# A Nanobody Against Holo-[Acyl-Carrier-Protein] Synthase, Step by Step

The target is holo-[acyl-carrier-protein] synthase from Deltaproteobacteria bacterium ADurb.BinA179, and the binder is a nanobody.

Target sequence: MIIGVGIDIVDAGRISALLNKHGERFQQRVFTREEILYCRRMRDPSLHFSARFAAKEAAAKALGTGFSKGIRFIDIEVSHTGGTPKILFHNRARRIADDLGVSTAHVSISHEHLMAVAIVILEKIP

Starting binder sequence: QVQLVESGGGLVQAEGSLRLSCLVSGDVFFFLYFGWYRQAPGKQREFVARIWFSGSTEYADSVRGRFTISKDNSKKTLYLQMGSLQPEDTAVYYCRLESSPPYWGQGTQVTVSS

The two are predicted to dock like this:
Amino acid sequence: MIIGVGIDIVDAGRISALLNKHGERFQQRVFTREEILYCRRMRDPSLHFSARFAAKEAAAKALGTGFSKGIRFIDIEVSHTGGTPKILFHNRARRIADDLGVSTAHVSISHEHLMAVAIVILEKIP
Amino acid sequence: QVQLVESGGGLVQAEGSLRLSCLVSGDVFFFLYFGWYRQAPGKQREFVARIWFSGSTEYADSVRGRFTISKDNSKKTLYLQMGSLQPEDTAVYYCRLESSPPYWGQGTQVTVSS
Repeated sequence: MIIGVGIDIVDAGRISALLNKHGERFQQRVFTREEILYCRRMRDPSLHFSARFAAKEAAAKALGTGFSKGIRFIDIEVSHTGGTPKILFHNRARRIADDLGVSTAHVSISHEHLMAVAIVILEKIP
Repeated sequence: QVQLVESGGGLVQAEGSLRLSCLVSGDVFFFLYFGWYRQAPGKQREFVARIWFSGSTEYADSVRGRFTISKDNSKKTLYLQMGSLQPEDTAVYYCRLESSPPYWGQGTQVTVSS
């Protein structure tokens, strides 16, 4: 059963501007250590940061909370272990997902030119 | 420290329009969401509109189609364009930085007369 859906589109140029202006402070506020390490290895890091930012916003929309109720950007992680992106919920985001009965969080990410888009689907398995 | 200052409230006739502004000061690049809330006398504060970092927007059902939230990042200003105003829209309107912890403005009074 689908219990939440979120979609988000992010202008990568805006993320690139934040990365250039604020550097590590922006990265550490918004992204987990594992996300930073992954994105920094990529040929175009700003696109990969933008994709993760879009996925985090999409996941927060799918939860129905946004980044309220104690949920931080770093509490929603996009993992690439195993070659496909996956959503990991931490701390308050995990507790809220568990309370909703989320068993699986699906994510799909696309980027083209200067845009990144992500969709997150939260599923409860009967 | 983040400060939010609302302006643009006032008295307006029913079916009229009003534009609220919220000037944001402080280091706000870490605070990526903004919203408008309102509180009528004797009622709980309620959600009106939200704008995400991406620019996507959400509205309470009671204002959908009549109100428009927007922002101007260069002016560090959040806006609420209110149209087709009705007496039930009378309230103190607050802007909010949607964060943990959240930051609130002091509010601006909107009064809609019939």

Every structure and every binding effect described here was computed; none of these binders has been made or tested. Residues are numbered sequentially along each chain shown, not by an antibody scheme.

## CDR1 position 33 and CDR3 position 100

Step 1 was Tyr33→Thr, in CDR1, the first of the nanobody's three binding loops. Given this mutation, the variant was expected to fall short of the starting design in binding the target. The binder's Tyr33 had lain against the target's Phe67, whereas Thr33 could not be placed reliably. Threonine is smaller and has no aromatic ring, which probably cost contact with Phe67. The starting design was kept.

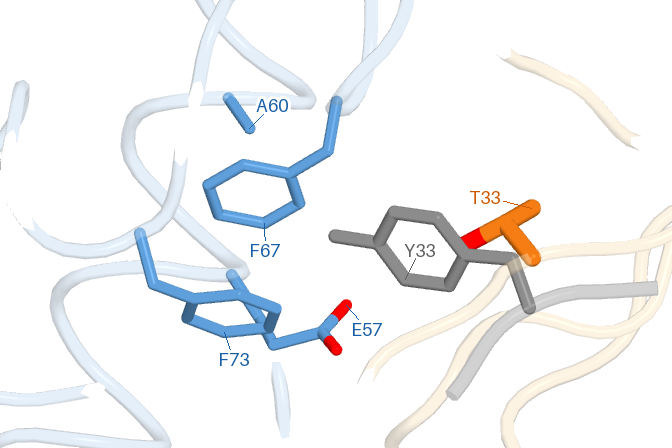
Tyr33→Thr in the binder, with the old side chain in gray, the new one in orange and target residues Glu57, Ala60, Phe67 and Phe73 in blue. In every panel, a dashed line is a polar contact in that particular model; the description keeps to bonds found in a majority of the models.

Step 2 was Tyr33→Ser, at the same position. The Ser33 variant, modelled in complex with the target, was seemingly a weaker binder than the starting design. Again the contact with the target's Phe67 had no dependable replacement. Serine is smaller still, so the likely reason is the same loss of aromatic surface. The starting design was kept.

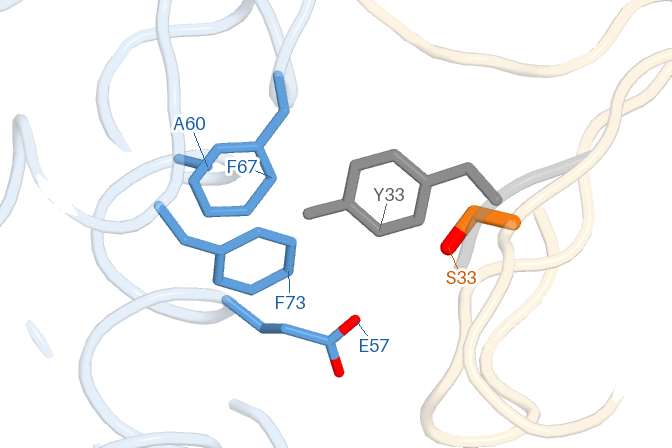
Tyr33→Ser in the binder, the variant laid onto the earlier design's pose, near target residues Glu57, Ala60, Phe67 and Phe73.

Step 3 was Ser100→Lys, in CDR3. Due to this mutation, the interaction was predicted to be undermined. Ser100 had touched the target's Gly70; the position of Lys100 was uncertain. The target has basic residues nearby, including Arg72, so a second positive charge was probably unwelcome. The starting design was kept.

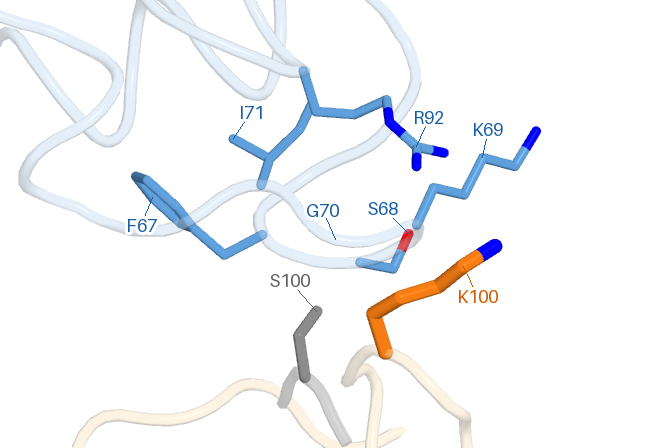
Ser100→Lys in the binder, near target residues Phe67, Ser68, Lys69, Gly70, Ile71 and Arg92.

Step 4 was Ser100→Asp. If the binder is given this mutation, it will likely bind the target better. The contact with the target's Gly70 gave way to a marginal one with Arg72. That is little contact to explain the gain, but a negative charge near an arginine is plausibly favorable. Asp100 was carried forward in the best design so far.

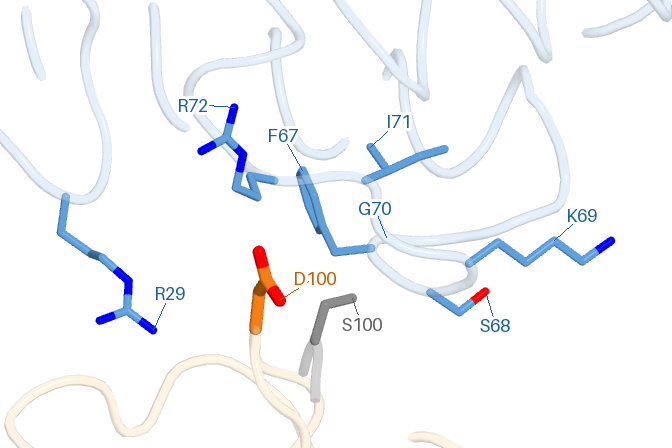
Ser100→Asp in the binder, near target residues Arg29, Phe67, Ser68, Lys69, Gly70, Ile71 and Arg72.

## CDR2 positions 53 and 52

Step 5 was Phe53→Met, in CDR2. The Met53 variant was predicted to be a weaker binder than the best design so far. Phe53 of the binder had sat among the target's Arg14, Ile15, Leu18 and Phe53, with its backbone hydrogen-bonded to Arg14. Met53 had no trustworthy placement. Methionine is also hydrophobic, so the missing aromatic ring may be what mattered. The mutation was dropped.

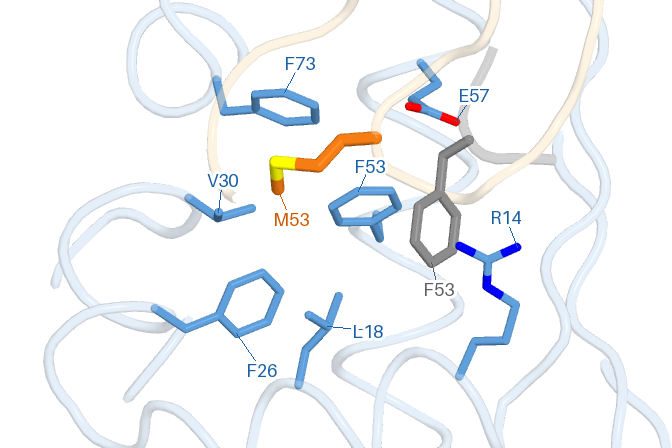
Phe53→Met in the binder, near target residues Arg14, Leu18, Phe26, Val30, Phe53, Glu57 and Phe73.

Step 6 was Trp52→Phe, next door in CDR2. Given this mutation, the variant was expected to surpass the best design so far by a wide margin. Trp52 had contacted the target's Glu57, Ala60, Lys61, Gly66 and Phe67; Phe52 kept all of these except Ala60. Meanwhile, the binder's Arg50 gained contact with the target's Thr65 and a hydrogen bond to its backbone. The smaller aromatic ring may have left room for Arg50. Phe52 was carried forward.

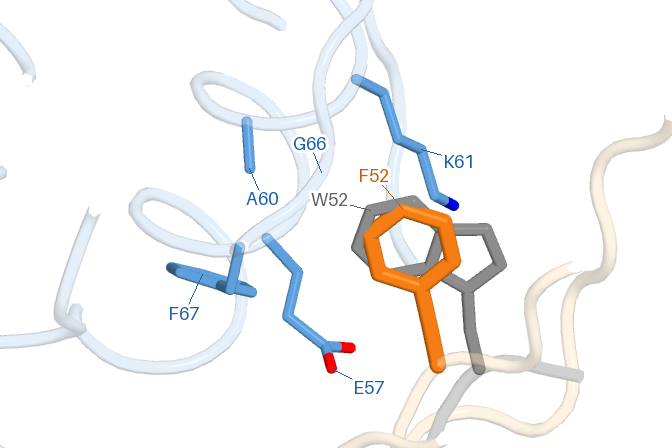
Trp52→Phe in the binder, near target residues Glu57, Ala60, Lys61, Gly66 and Phe67.

## CDR1 positions 30 and 31, and CDR3 position 99

Step 7 was Phe30→Asp, in CDR1. The Asp30 variant, modelled in complex with the target, was seemingly a much weaker binder. Phe30 had rested on the target's Phe26 and Arg29, and Asp30 made no lasting contact with the target at all. Losing hydrophobic surface beside Phe26 probably outweighed any attraction between the new acid and Arg29. The mutation was dropped.

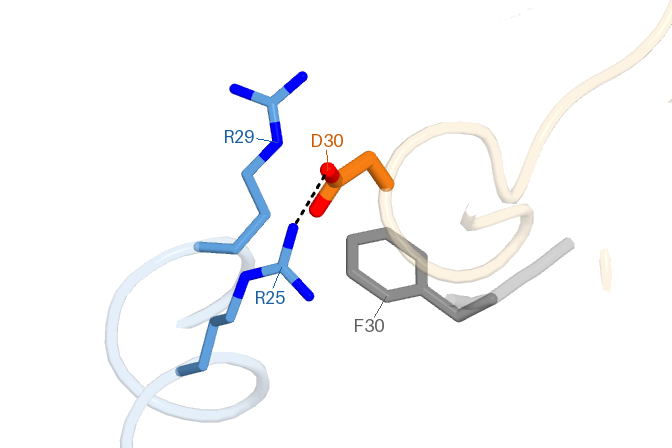
Phe30→Asp in the binder, the old binder laid onto the new pose, near target residues Arg25 and Arg29.

Step 8 was Phe31→Tyr, one residue along. Due to this mutation, the interaction was predicted to be badly undermined. Phe31 had made no steady contact with the target in the best design so far, and Tyr31 was not placed with confidence. The contacts therefore do not explain the size of the loss. The mutation was dropped.

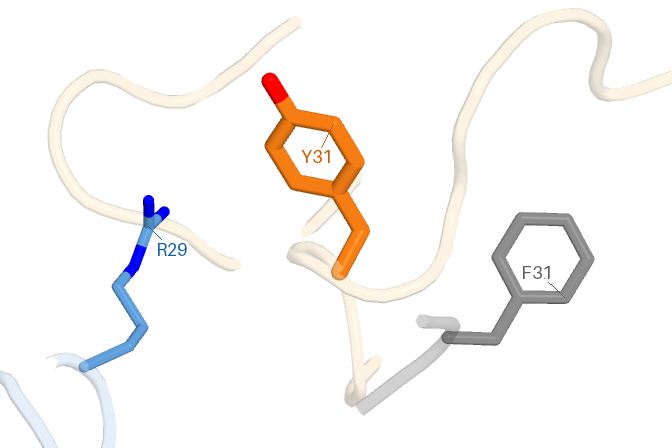
Phe31→Tyr in the binder, near target residue Arg29.

Step 9 was Ser99→Val, in CDR3. If the binder is given this mutation, it will likely bind the target much worse. Both side chains only grazed the target's Arg29. The differences lay elsewhere: the binder's Phe29 lost contact with the target's Arg25, and its Arg50 lost contact with Thr65. Valine is bulkier and less polar than serine, which may have disturbed these neighbors. The mutation was dropped.

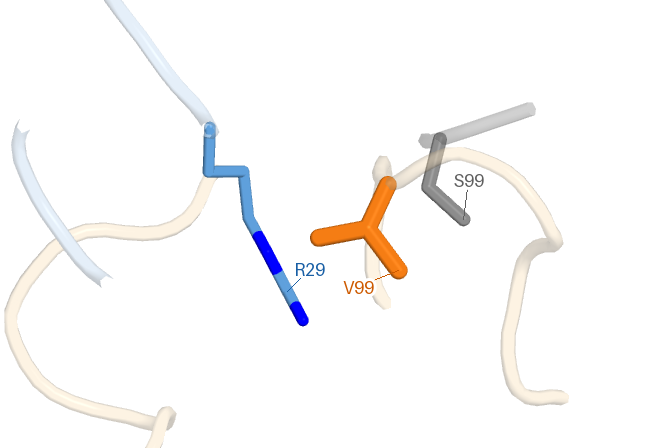
Ser99→Val in the binder, near target residue Arg29.

## CDR1 positions 32 and 33

Step 10 combined Leu32→Glu and Tyr33→Gln. The double variant was predicted to be a stronger binder than the best design so far. Leu32 had touched the target's Phe53 and Phe73; Glu32 formed a salt bridge with Arg29 instead. Gln33 kept what Tyr33 had in that design: contact with the target's Gly66 and Phe67, and a hydrogen bond to Phe67's backbone. The binder's Phe31 also gained contact with the target's Phe26, Val30 and Phe53. The new charge pairing may have helped, but the step cannot divide the credit between the two mutations. Both were carried forward.

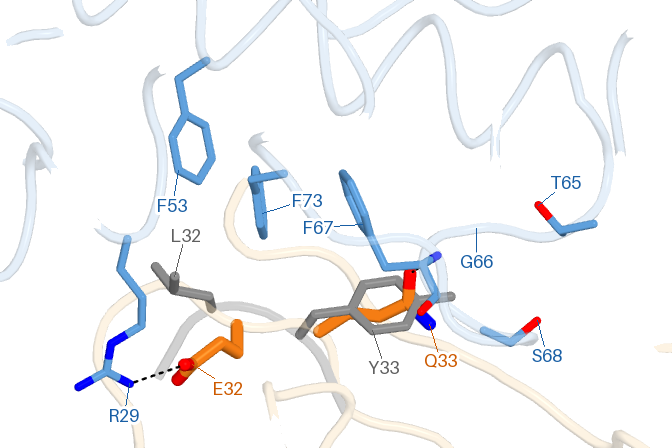
Leu32→Glu and Tyr33→Gln in the binder, near target residues Arg29, Phe53, Thr65, Gly66, Phe67, Ser68 and Phe73.

Step 11 was Glu32→Gly. Given this mutation, the variant was expected to fall far short of the best design so far. The salt bridge to the target's Arg29 vanished, since glycine has no side chain to offer. Contacts from the binder's Phe31, Arg50 and Phe52 to the target's Phe53, Thr65 and Phe67 went too, while small gains by Asp27 and Phe53 on His22 and Val10 apparently did not compensate. The mutation was dropped.

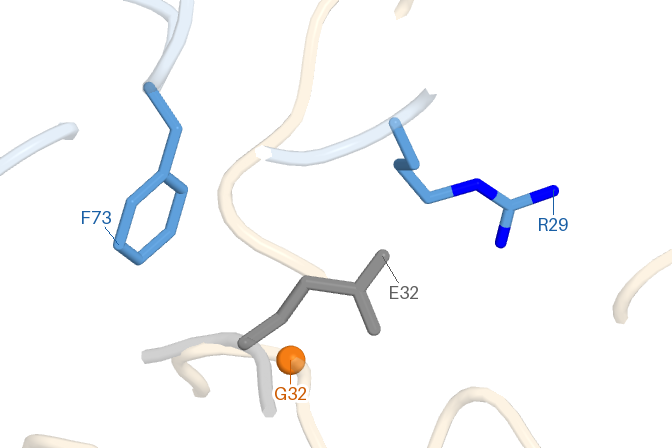
Glu32→Gly in the binder, near target residues Arg29 and Phe73.

## CDR1 position 31, CDR3 position 98 and CDR2 position 50

Step 12 combined Phe31→Tyr and Glu98→Tyr. The double variant, modelled in complex with the target, was seemingly a much weaker binder. Phe31 had by now settled among the target's Phe26, Arg29, Val30, Phe53 and Phe73; Tyr31 kept Phe26 and Arg29 and added Leu18, but lost the other three. Tyr98 kept the contact with Ser68 and added Phe67. The more polar tyrosine may suit the hydrophobic site at position 31 poorly, though the share of each mutation is unresolved. Both were dropped.

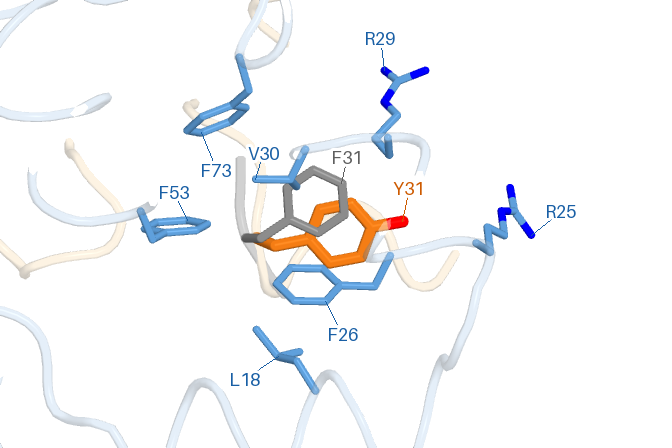
Phe31→Tyr in the binder, near target residues Leu18, Arg25, Phe26, Arg29, Val30, Phe53 and Phe73.

Step 13 was Arg50→Gln, in CDR2. Due to this mutation, the interaction was predicted to be badly undermined. Gln50 kept the hydrogen bond to the backbone of the target's Thr65 but lost the broader contact with Thr65 and Gly66. Glutamine is shorter than arginine, which probably explains the lost surface. The mutation was dropped.

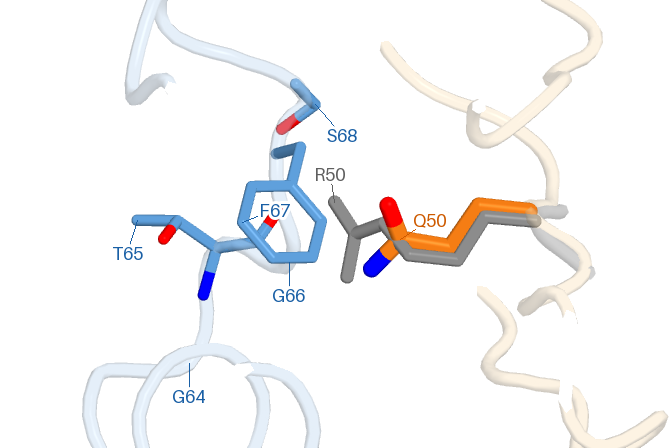
Arg50→Gln in the binder, near target residues Gly64, Thr65, Gly66, Phe67 and Ser68.

## Return to positions 33, 53 and 100

Step 14 was Gln33→Ile, in CDR1. If the binder is given this mutation, it will likely bind the target much worse. Ile33 still touched the target's Phe67, but lost Gly66 and the hydrogen bond to Phe67's backbone, which its hydrocarbon side chain cannot make. Contacts from the binder's Arg50, Phe52 and Ser54 to the target's Thr65, Phe67 and Glu57 were also lost. The mutation was dropped.

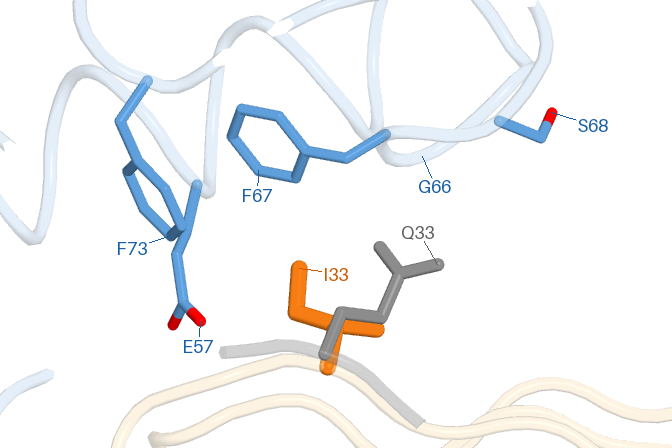
Gln33→Ile in the binder, near target residues Glu57, Gly66, Phe67, Ser68 and Phe73.

Step 15 was Phe53→Leu, in CDR2. The Leu53 variant was predicted to be a much weaker binder than the best design so far. Phe53 had contacted the target's Arg14, Ile15, Leu18 and Phe53, while its backbone hydrogen-bonded to Arg14 and Glu57. Leu53 could not be located with confidence. As with methionine, hydrophobic character without an aromatic ring was apparently not enough. The mutation was dropped.

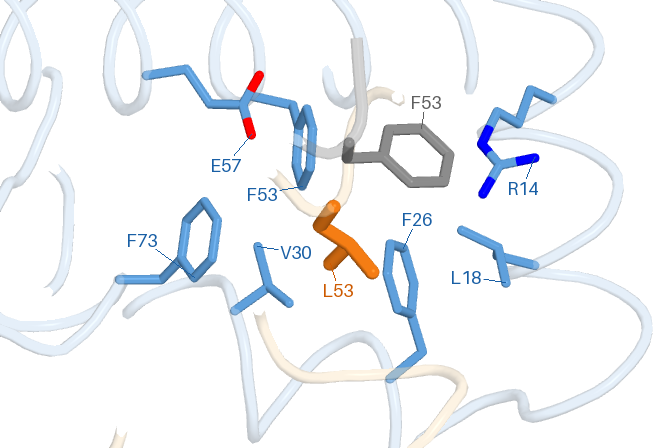
Phe53→Leu in the binder, near target residues Arg14, Leu18, Phe26, Val30, Phe53, Glu57 and Phe73.

Step 16 was Asp100→Lys, in CDR3. Given this mutation, the variant was expected to fall far short of the best design so far. Asp100 had by now formed a salt bridge with the target's Arg72. Lysine reverses the charge, so it would repel Arg72 rather than pair with it, and its modelled position was unreliable. The mutation was dropped.

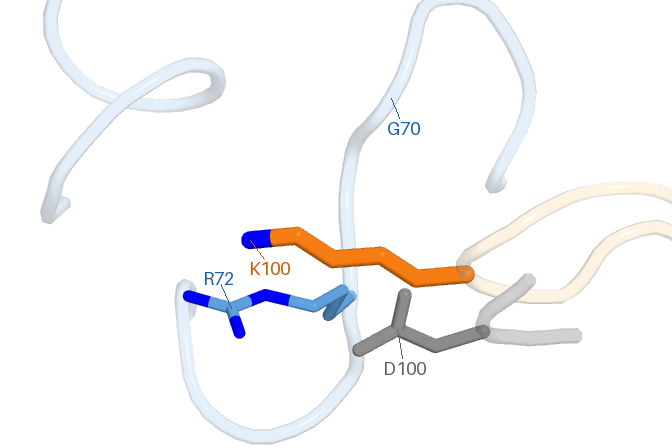
Asp100→Lys in the binder, the variant laid onto the earlier design's pose, near target residues Gly70 and Arg72.

## CDR1 positions 27 and 31, and CDR3 position 98

Step 17 combined Asp27→Trp and Phe31→Asp. The double variant, modelled in complex with the target, was seemingly a much weaker binder. Asp27 had formed a salt bridge with the target's Arg25, which Trp27 only brushed. Asp31 gained a salt bridge with Arg29, but Glu32 lost its own, and the contacts of Phe31 with Phe26, Val30 and Phe53 disappeared. Trading hydrophobic surface for a charge that was already supplied probably gained little. The step does not separate the two mutations, and both were dropped.

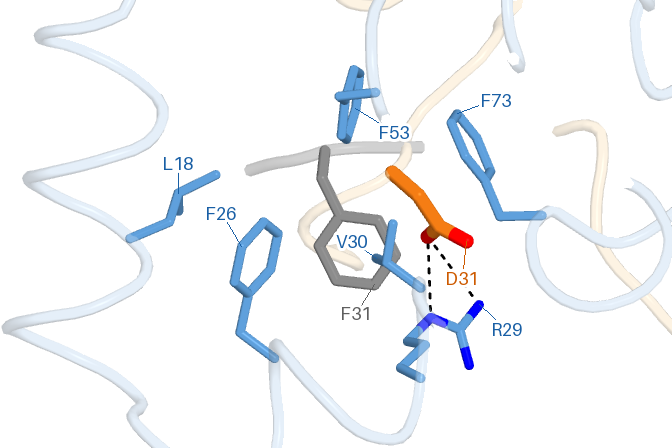
Phe31→Asp in the binder, near target residues Leu18, Phe26, Arg29, Val30, Phe53 and Phe73.

Step 18 was Glu98→Arg, in CDR3. Due to this mutation, the interaction was predicted to be essentially undisturbed. Glu98 had touched the target's Ser68; Arg98 lay against Arg29, a pairing of like charges. New contacts from the binder's Arg96 and Ser99 to the target's Ser68 and Phe67 may have offset that cost. With no clear gain, the best design so far kept Glu98.

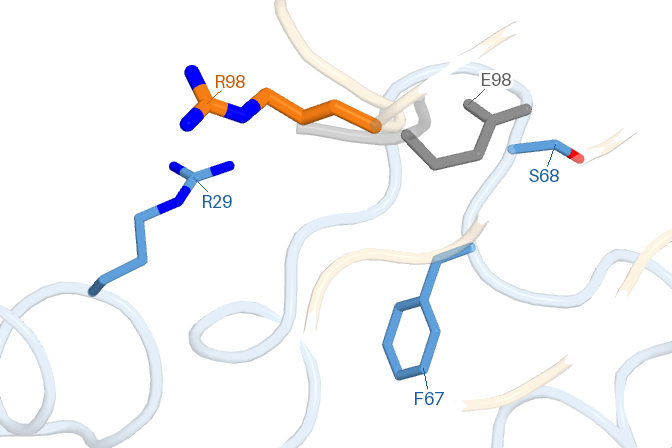
Glu98→Arg in the binder, near target residues Arg29, Phe67 and Ser68.

## CDR2 positions 53 and 56

Step 19 combined Phe53→Met and Ser56→Gly. If the binder is given both mutations, it will likely bind the target much worse. The contacts of Phe53 were again left without a reliable substitute, and so was the hydrogen bond from Ser56 to the target's Lys61. Glycine has no side chain to replace that bond. Met53 alone had already been predicted to weaken binding, but the added effect of Gly56 cannot be isolated. Both were dropped.

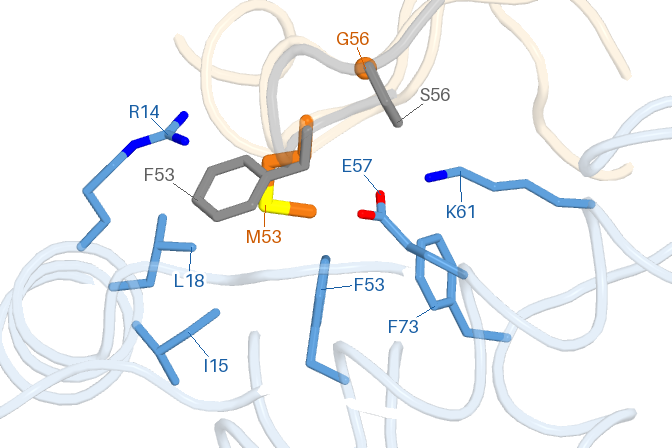
Phe53→Met and Ser56→Gly in the binder, the variant laid onto the earlier design's pose, near target residues Arg14, Ile15, Leu18, Phe53, Glu57, Lys61 and Phe73.

## The final design and what this target wants

The best design overall was the one reached at step 10, carrying Leu32→Glu, Tyr33→Gln, Trp52→Phe and Ser100→Asp. It was predicted to bind far better than the starting design, through a confidently modelled interface.

Final binder sequence: QVQLVESGGGLVQAEGSLRLSCLVSGDVFFFEQFGWYRQAPGKQREFVARIFFSGSTEYADSVRGRFTISKDNSKKTLYLQMGSLQPEDTAVYYCRLESDPPYWGQGTQVTVSS

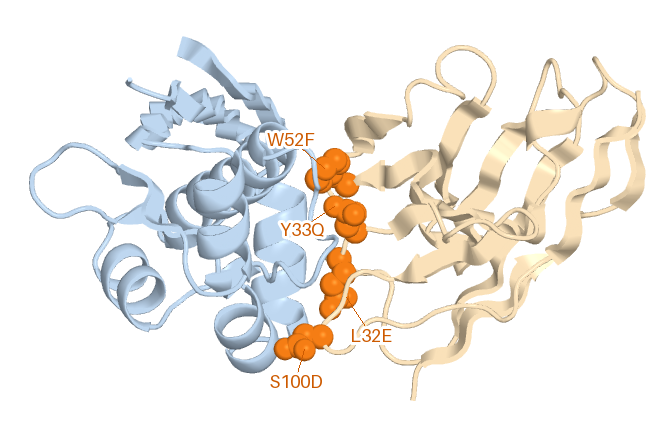
The whole final complex, with the target in pale blue, the binder in pale orange, and the side chains that differ from the start as orange spheres.

The predictions favor aromatic side chains in the middle of CDR2. Position 53 wants phenylalanine, not methionine or leucine, against the target's Arg14, Ile15, Leu18 and Phe53. Position 52 prefers phenylalanine to the larger tryptophan. Nearby, Arg50 should stay, since glutamine kept its hydrogen bond but not its surface contact.

In CDR1, position 33 needs a side chain that both reaches Phe67 and can hydrogen-bond to its backbone: glutamine serves, while threonine, serine and isoleucine fared poorly. Phenylalanine is favored at position 31, although the contacts did not explain the first loss there and the later changes came in pairs. Phe30 also looks worth keeping over aspartate, even though it is not a main contact in the final model.

Acids suit the target's arginines. Aspartate at position 100 faces Arg72, and lysine there should be avoided. Glutamate at position 32 pairs with Arg29 and clearly outdid glycine, but its advantage over leucine was never tested apart from Gln33. Asp27 pairs with Arg25, and Ser56 bonds to Lys61; keeping both is sensible, though each was changed only alongside another mutation.

In CDR3, serine is preferred to valine at position 99, while position 98 accepts glutamate or arginine about equally. Overall, the predictions favor keeping aromatic surface where the target is hydrophobic, placing acids opposite its arginines, and avoiding side chains that are too small, or wrongly charged, for their place.